Scientist: The target is a DUF3310 domain-containing protein: MTQHNDIVNHPAHYTSCKSGIECIEIAELLPFCLGNCYKYLHRAGLKGDKLTDLKKSLWYARRAYLNDEKLPEKARVRILEVATHQDSQKRDILTQLAQKPIGAFYIYLKSYVSKYEHQ

The starting minibinder is: QELTEEEEERREEMEALEEVFEFAKGIVPGLPDVSLEAKRRLFLREVRSDEPISSEEEIRKILQ

Here is the predicted structure of the unmutated complex.
Amino acid sequence: MTQHNDIVNHPAHYTSCKSGIECIEIAELLPFCLGNCYKYLHRAGLKGDKLTDLKKSLWYARRAYLNDEKLPEKARVRILEVATHQDSQKRDILTQLAQKPIGAFYIYLKSYVSKYEHQ
Amino acid sequence: QELTEEEEERREEMEALEEVFEFAKGIVPGLPDVSLEAKRRLFLREVRSDEPISSEEEIRKILQ
């Protein structure tokens, strides 16, 4: 049954996600820098250049740490749910975002992006 | 037993310091454990620069 064939306005992750959770529903729960970090992590590999999106997410992860932003528990639960619907690389990254303190996550992501860029 | 806010903040700091030290051990084989202050210097260098630490020489200098 074709319920919502609105791919132009709703990227595949909206229509393929069993959770029904849109990117904005998580990002709006987050402080500014964490919200942008999540947005670019979710988007990486779906539109545009993946490395560029990973670098943007890394930039915001650093800013989130510097601004002492905290990941609210409601967002953590939702990010973990979204992660279960992703490919293994994105699932691992989003799981780390949900589970690590932001300082530890920043170091993890910086290492990941560096390795990805220089594979 | 629930952690106080101060204990949770300390736990979060420890996770960040261990993460950066594990990264450093990947670059410098056989690096012995070091003081928390030295790990803090590694972490601060990573926060202050967009470039990841990439050389054994830099790590050893920071850890002095």

Every structure and binding outcome here is computed, and none is measured.

What comes of E to K at position 22 of the binder?

Colleague: That variant is a better predicted binder and becomes the current lead. Neither side chain, on helix 1, keeps up any contact with the target, so the contacts don't explain the gain.

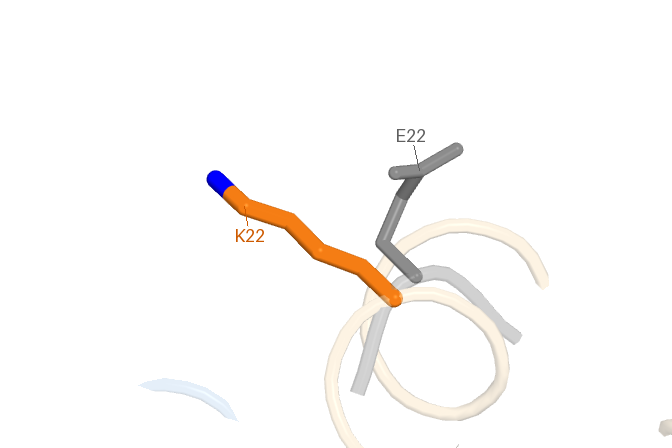
E to K at position 22, with the old side chain gray and the new one orange; target residues, blue in close-ups, are too distant to appear here. Only one of the repeated predictions is pictured each time, with dashes for its possible hydrogen bonds; the discussion ignores those that don't recur across predictions.

Scientist: Keeping K22, what about E to R at position 15?

Colleague: It is predicted to bind much more weakly and is dropped. E15, on helix 1, rests against the target's P101, but with arginine the binder has no reliable placement. A long, positive side chain may be unwelcome so near the target's K100.

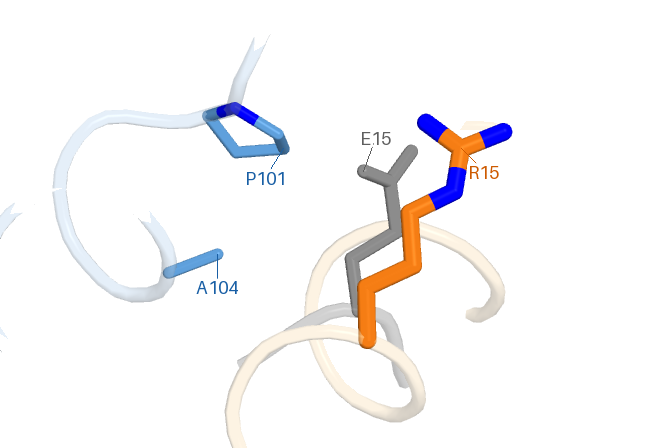
E to R at position 15, with the target's P101 and A104.

Scientist: And E to Y at position 51?

Colleague: That gives a far poorer predicted binder, so E51 stays. This loop glutamate only grazes the target's K110, yet the tyrosine variant cannot be positioned with confidence. So faint a contact leaves the loss unexplained.

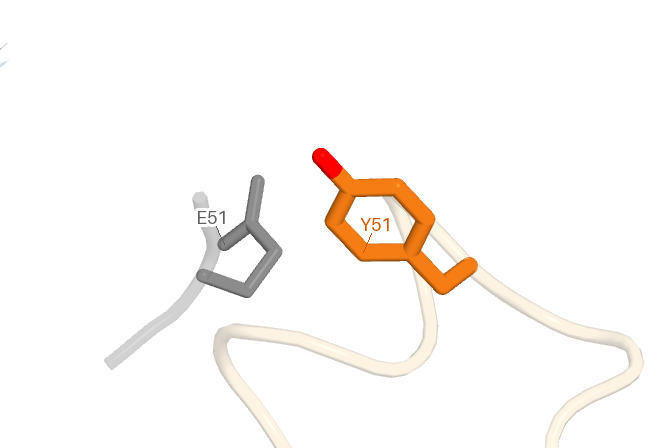
E to Y at position 51, overlaid on the earlier pose, with no target residue near enough to draw.

Scientist: Suppose we combine E to L at position 15, S to D at position 54 and I to R at position 59.

Colleague: Predicted binding is much weaker, and none of them is kept. Of the original residues, only E15 steadily touches the target, at P101; S54 lies in a loop and I59 on helix 3. No convincing complex emerges. A charge replacing I59 might disturb the binder's own fold, but the edits' effects can't be separated.

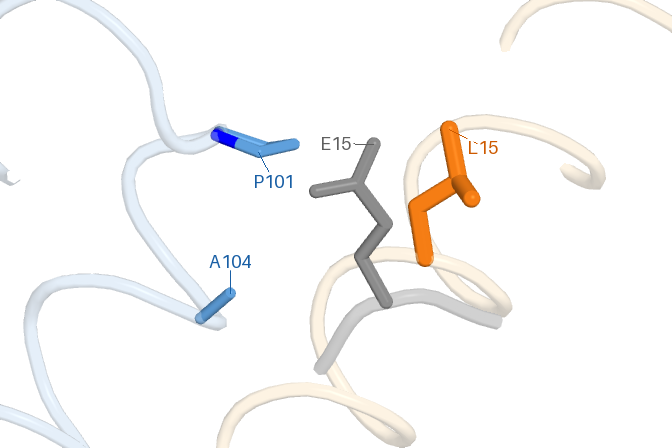
E to L at position 15, overlaid on the earlier pose, with the target's P101 and A104.

Scientist: What does V to I at position 47 do?

Colleague: Predicted binding is essentially unchanged, and valine stays. Both residues, on helix 2, lie against the target's Y65 and Y106 and hydrogen-bond through their backbone to its R62. This aromatic patch seems to accept either branched hydrophobic side chain, gaining nothing from the extra carbon.

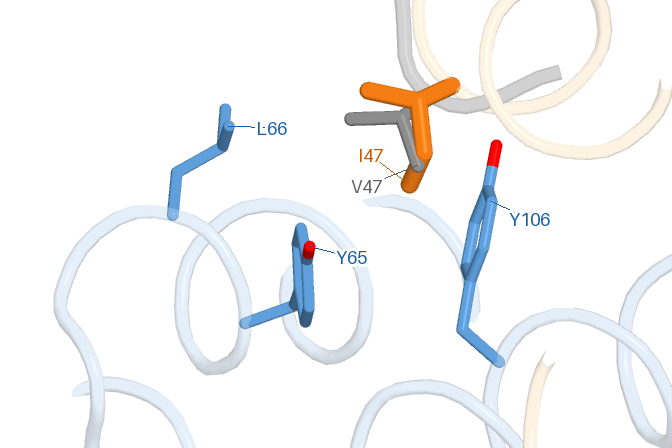
V to I at position 47, with the target's Y65, L66 and Y106.

Scientist: How about E to R at position 51?

Colleague: It is predicted to bind about as tightly as the current lead, which stands. Arginine, like glutamate, just brushes the target's K110. Since reversing the charge is tolerated, losing the negative charge is unlikely to explain the tyrosine result.

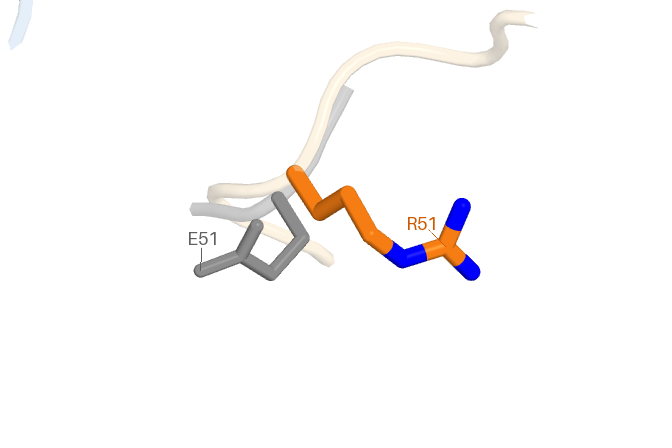
E to R at position 51, with no target residue near enough to draw.

Scientist: And I in place of E at position 15?

Colleague: E to I at position 15 makes a better predicted binder, now the current lead. Isoleucine keeps the contact with the target's P101, while the binder's A16 loses touch with the target's G103. A compact nonpolar side chain plausibly suits the proline ring. The earlier leucine came with other edits, so it isn't a clean comparison.

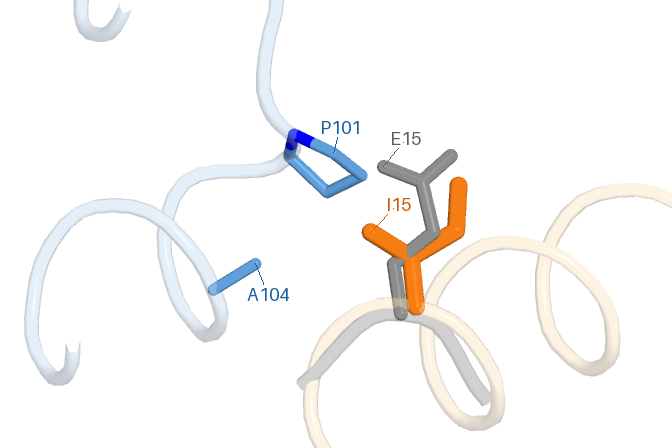
E to I at position 15, with the target's P101 and A104.

Scientist: With I15 in place, what about A to P at position 16?

Colleague: This variant is predicted to bind far more weakly and is set aside. A16 sits against the target's A104; with proline, the binding arrangement becomes uncertain. Proline lacks a backbone NH and can bend a helix, which helix 1 may not accommodate in this particular sequence.

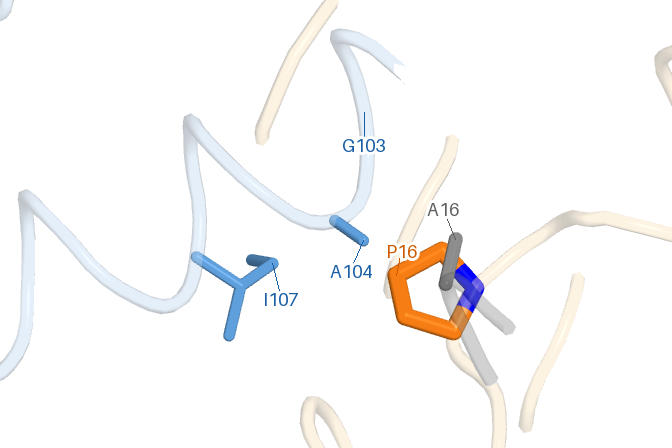
A to P at position 16, with the target's G103, A104 and I107.

Scientist: What if E to A at position 19 comes with D to N at position 33?

Colleague: The pair makes a much poorer predicted binder, and neither is retained. E19, on helix 1, forms a salt bridge with the target's K100 and lies along its A104, I107 and Y108, whereas the binder's loop residue D33 has no lasting contact. The variant has no dependable placement. Losing glutamate's reach and charge is the likelier cause, though that edit isn't isolated.

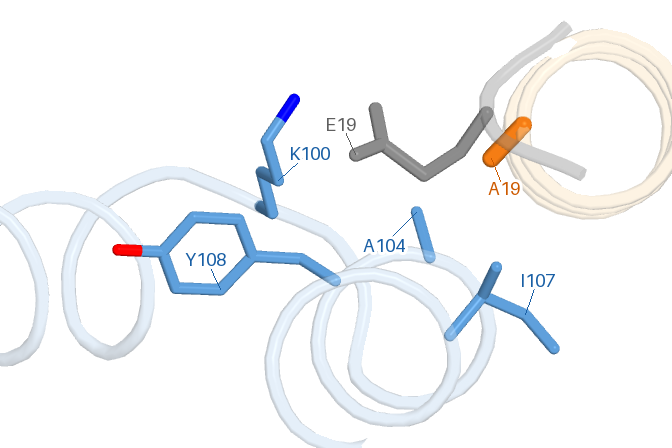
E to A at position 19, with the target's K100, A104, I107 and Y108.

Scientist: How does R to W at position 45 fare?

Colleague: It is predicted to bind much more weakly, so arginine remains. R45, on helix 2, sits near the target's similarly charged K110, yet tryptophan leaves the complex ill-defined. Removing an apparent repulsion needn't help: the bulky ring may fit badly, or arginine may support the binder's fold.

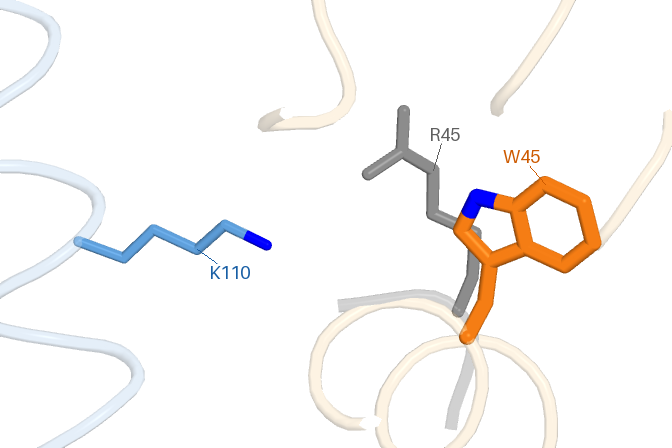
R to W at position 45, with the target's K110.

Scientist: What about I to E at position 15 together with A to P at position 16?

Colleague: That variant is predicted to bind more tightly and takes over as the current lead. E15 touches the target's P101, as isoleucine does, and P16 meets both G103 and A104, where alanine reaches only A104. Elsewhere, the binder's E12 comes near the target's like-charged D68, and its E51 loses a backbone hydrogen bond to the target's K110.

So the same proline is unfavorable after I15 and favorable after E15. Perhaps isoleucine, branched close to the backbone, leaves the helix too little freedom to accommodate it.

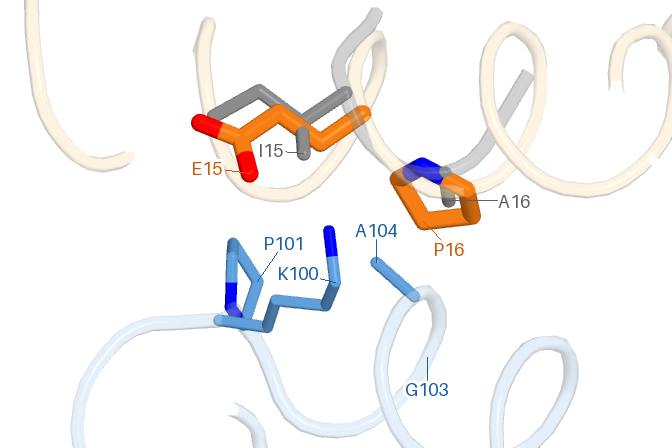
I to E at position 15 and A to P at position 16, with the target's K100, P101, G103 and A104.

Scientist: Now take G to E at position 26, I to T at position 27 and K to A at position 39.

Colleague: Together they give a better predicted binder, and all are carried forward. None of the old residues holds a target contact, nor do T27 and A39, but E26 on helix 1 gains a salt bridge to the target's K115.

Other contacts shift too. The backbones of the binder's R48 and E51 gain hydrogen bonds to the target's R62 and K110, respectively. The binder's I53 settles against K110 as its E46 and P52 stop packing there, and its F23 leaves the target's S111. The new charge pair may contribute, but no single edit can take the credit.

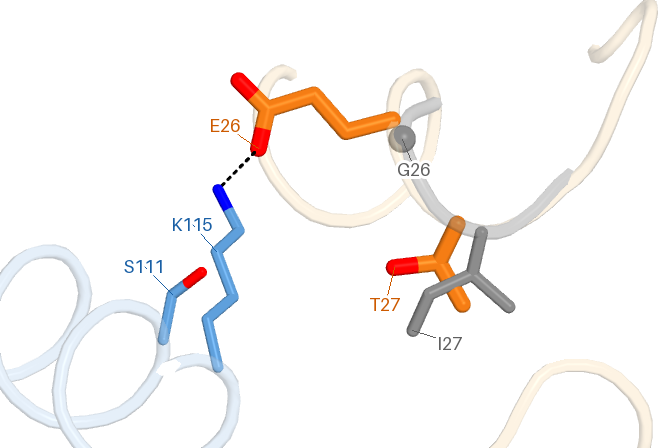
G to E at position 26 and I to T at position 27, with the target's S111 and K115.

Scientist: What happens with F to Y at position 43?

Colleague: Predicted binding is far weaker, so phenylalanine stays. F43, on helix 2, nestles against the target's Y65, G103 and I107, while the tyrosine variant finds no clear docking position. The added hydroxyl probably lacks room or a hydrogen-bond partner in this largely nonpolar spot.

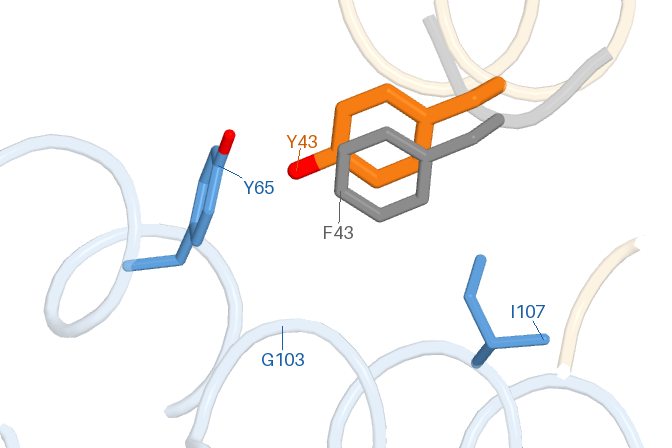
F to Y at position 43, overlaid on the earlier pose, with the target's Y65, G103 and I107.

Scientist: And E to V at position 46?

Colleague: It is a much poorer predicted binder and isn't kept. E46, on helix 2, touches the target's I107, forms a salt bridge with K110, and makes backbone hydrogen bonds to Y106 and K110. Valine lies against I107 and K110 but loses those polar links, and the binder's E51 and I53 also let go of K110. Glutamate may hold that lysine where the binder's loop can engage it.

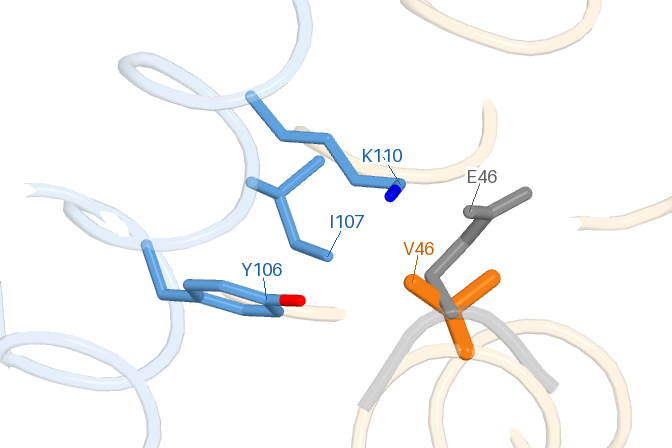
E to V at position 46, with the target's Y106, I107 and K110.

Scientist: What about E to Q at position 15, V to D at position 47 and E to K at position 51?

Colleague: The combination is predicted to bind far more weakly, leaving the current lead in place. The original residues contact the target at P101, at R62, Y65 and Y106, and at K110, respectively; the variant yields no trustworthy complex. Charged aspartate against the aromatic patch is a reasonable suspect, but the other edits could share the blame.

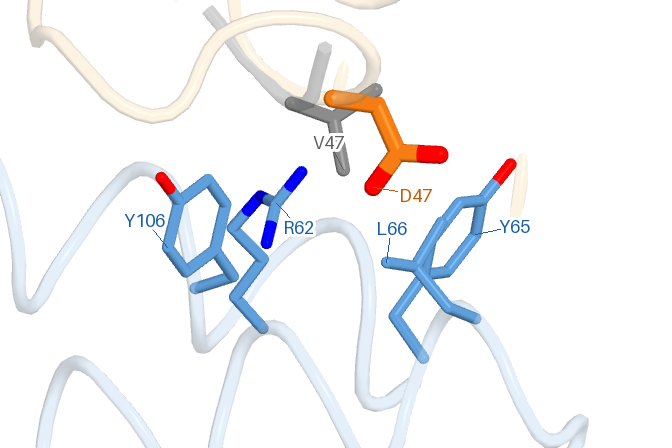
V to D at position 47, overlaid on the earlier pose, with the target's R62, Y65, L66 and Y106.

Scientist: And P to W at position 16?

Colleague: That is a far poorer predicted binder, so proline stays. Tryptophan still meets the target's G103 and A104, but the binder's R11 loses its hydrogen bond to the backbone of the target's Q99 and its contact with P101. The large ring may push that stretch of helix 1 away.

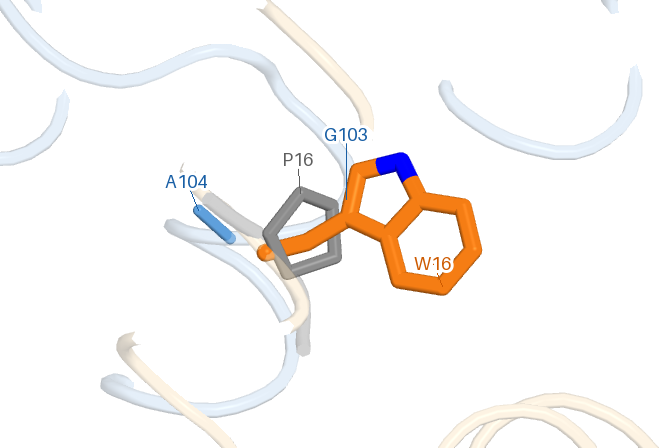
P to W at position 16, with the target's G103 and A104.

Scientist: Which design comes out best overall?

Colleague: The current lead, which is predicted to bind much more tightly than the start. It carries P16, K22, E26, T27 and A39, with position 15 back to glutamate: QELTEEEEERREEMEPLEEVFKFAKETVPGLPDVSLEAARRLFLREVRSDEPISSEEEIRKILQ

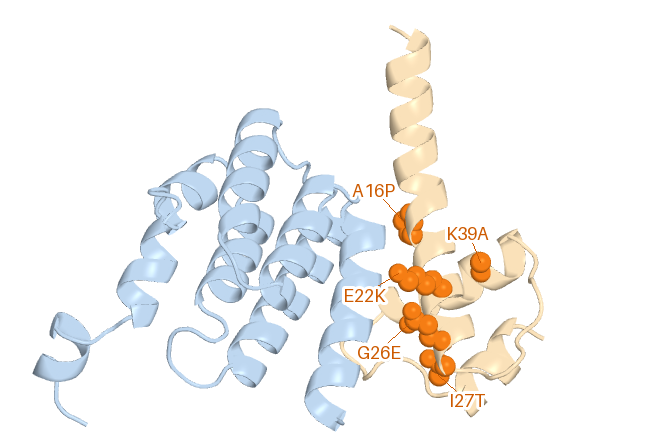
The whole final complex, with the target pale blue, the binder pale orange and side chains that differ from the start as orange spheres.

Scientist: So what does this target want from a binder?

Colleague: The predictions favor a nonpolar center ringed by acidic side chains. The binder's V20, F43 and V47 cover the target's Y65, G103, Y106 and I107, with isoleucine also acceptable at 47. Binder glutamates at 12, 19, 26 and 46 pair with the target's K70, K100, K115 and K110, respectively, and the evidence is most direct for 46. Backbone hydrogen bonds to the target's R62, Y106 and K110 add to that rim. Facing its G103 and A104, binder position 16 does best with compact proline, when glutamate precedes it.

In the binder, the predictions disfavor arginine at 15, isoleucine at 15 beside proline at 16, tryptophan at 16 or 45, tyrosine at 43 or 51, and valine at 46. Alanine at 19 and aspartate at 47 also look risky, though each appears only alongside other edits.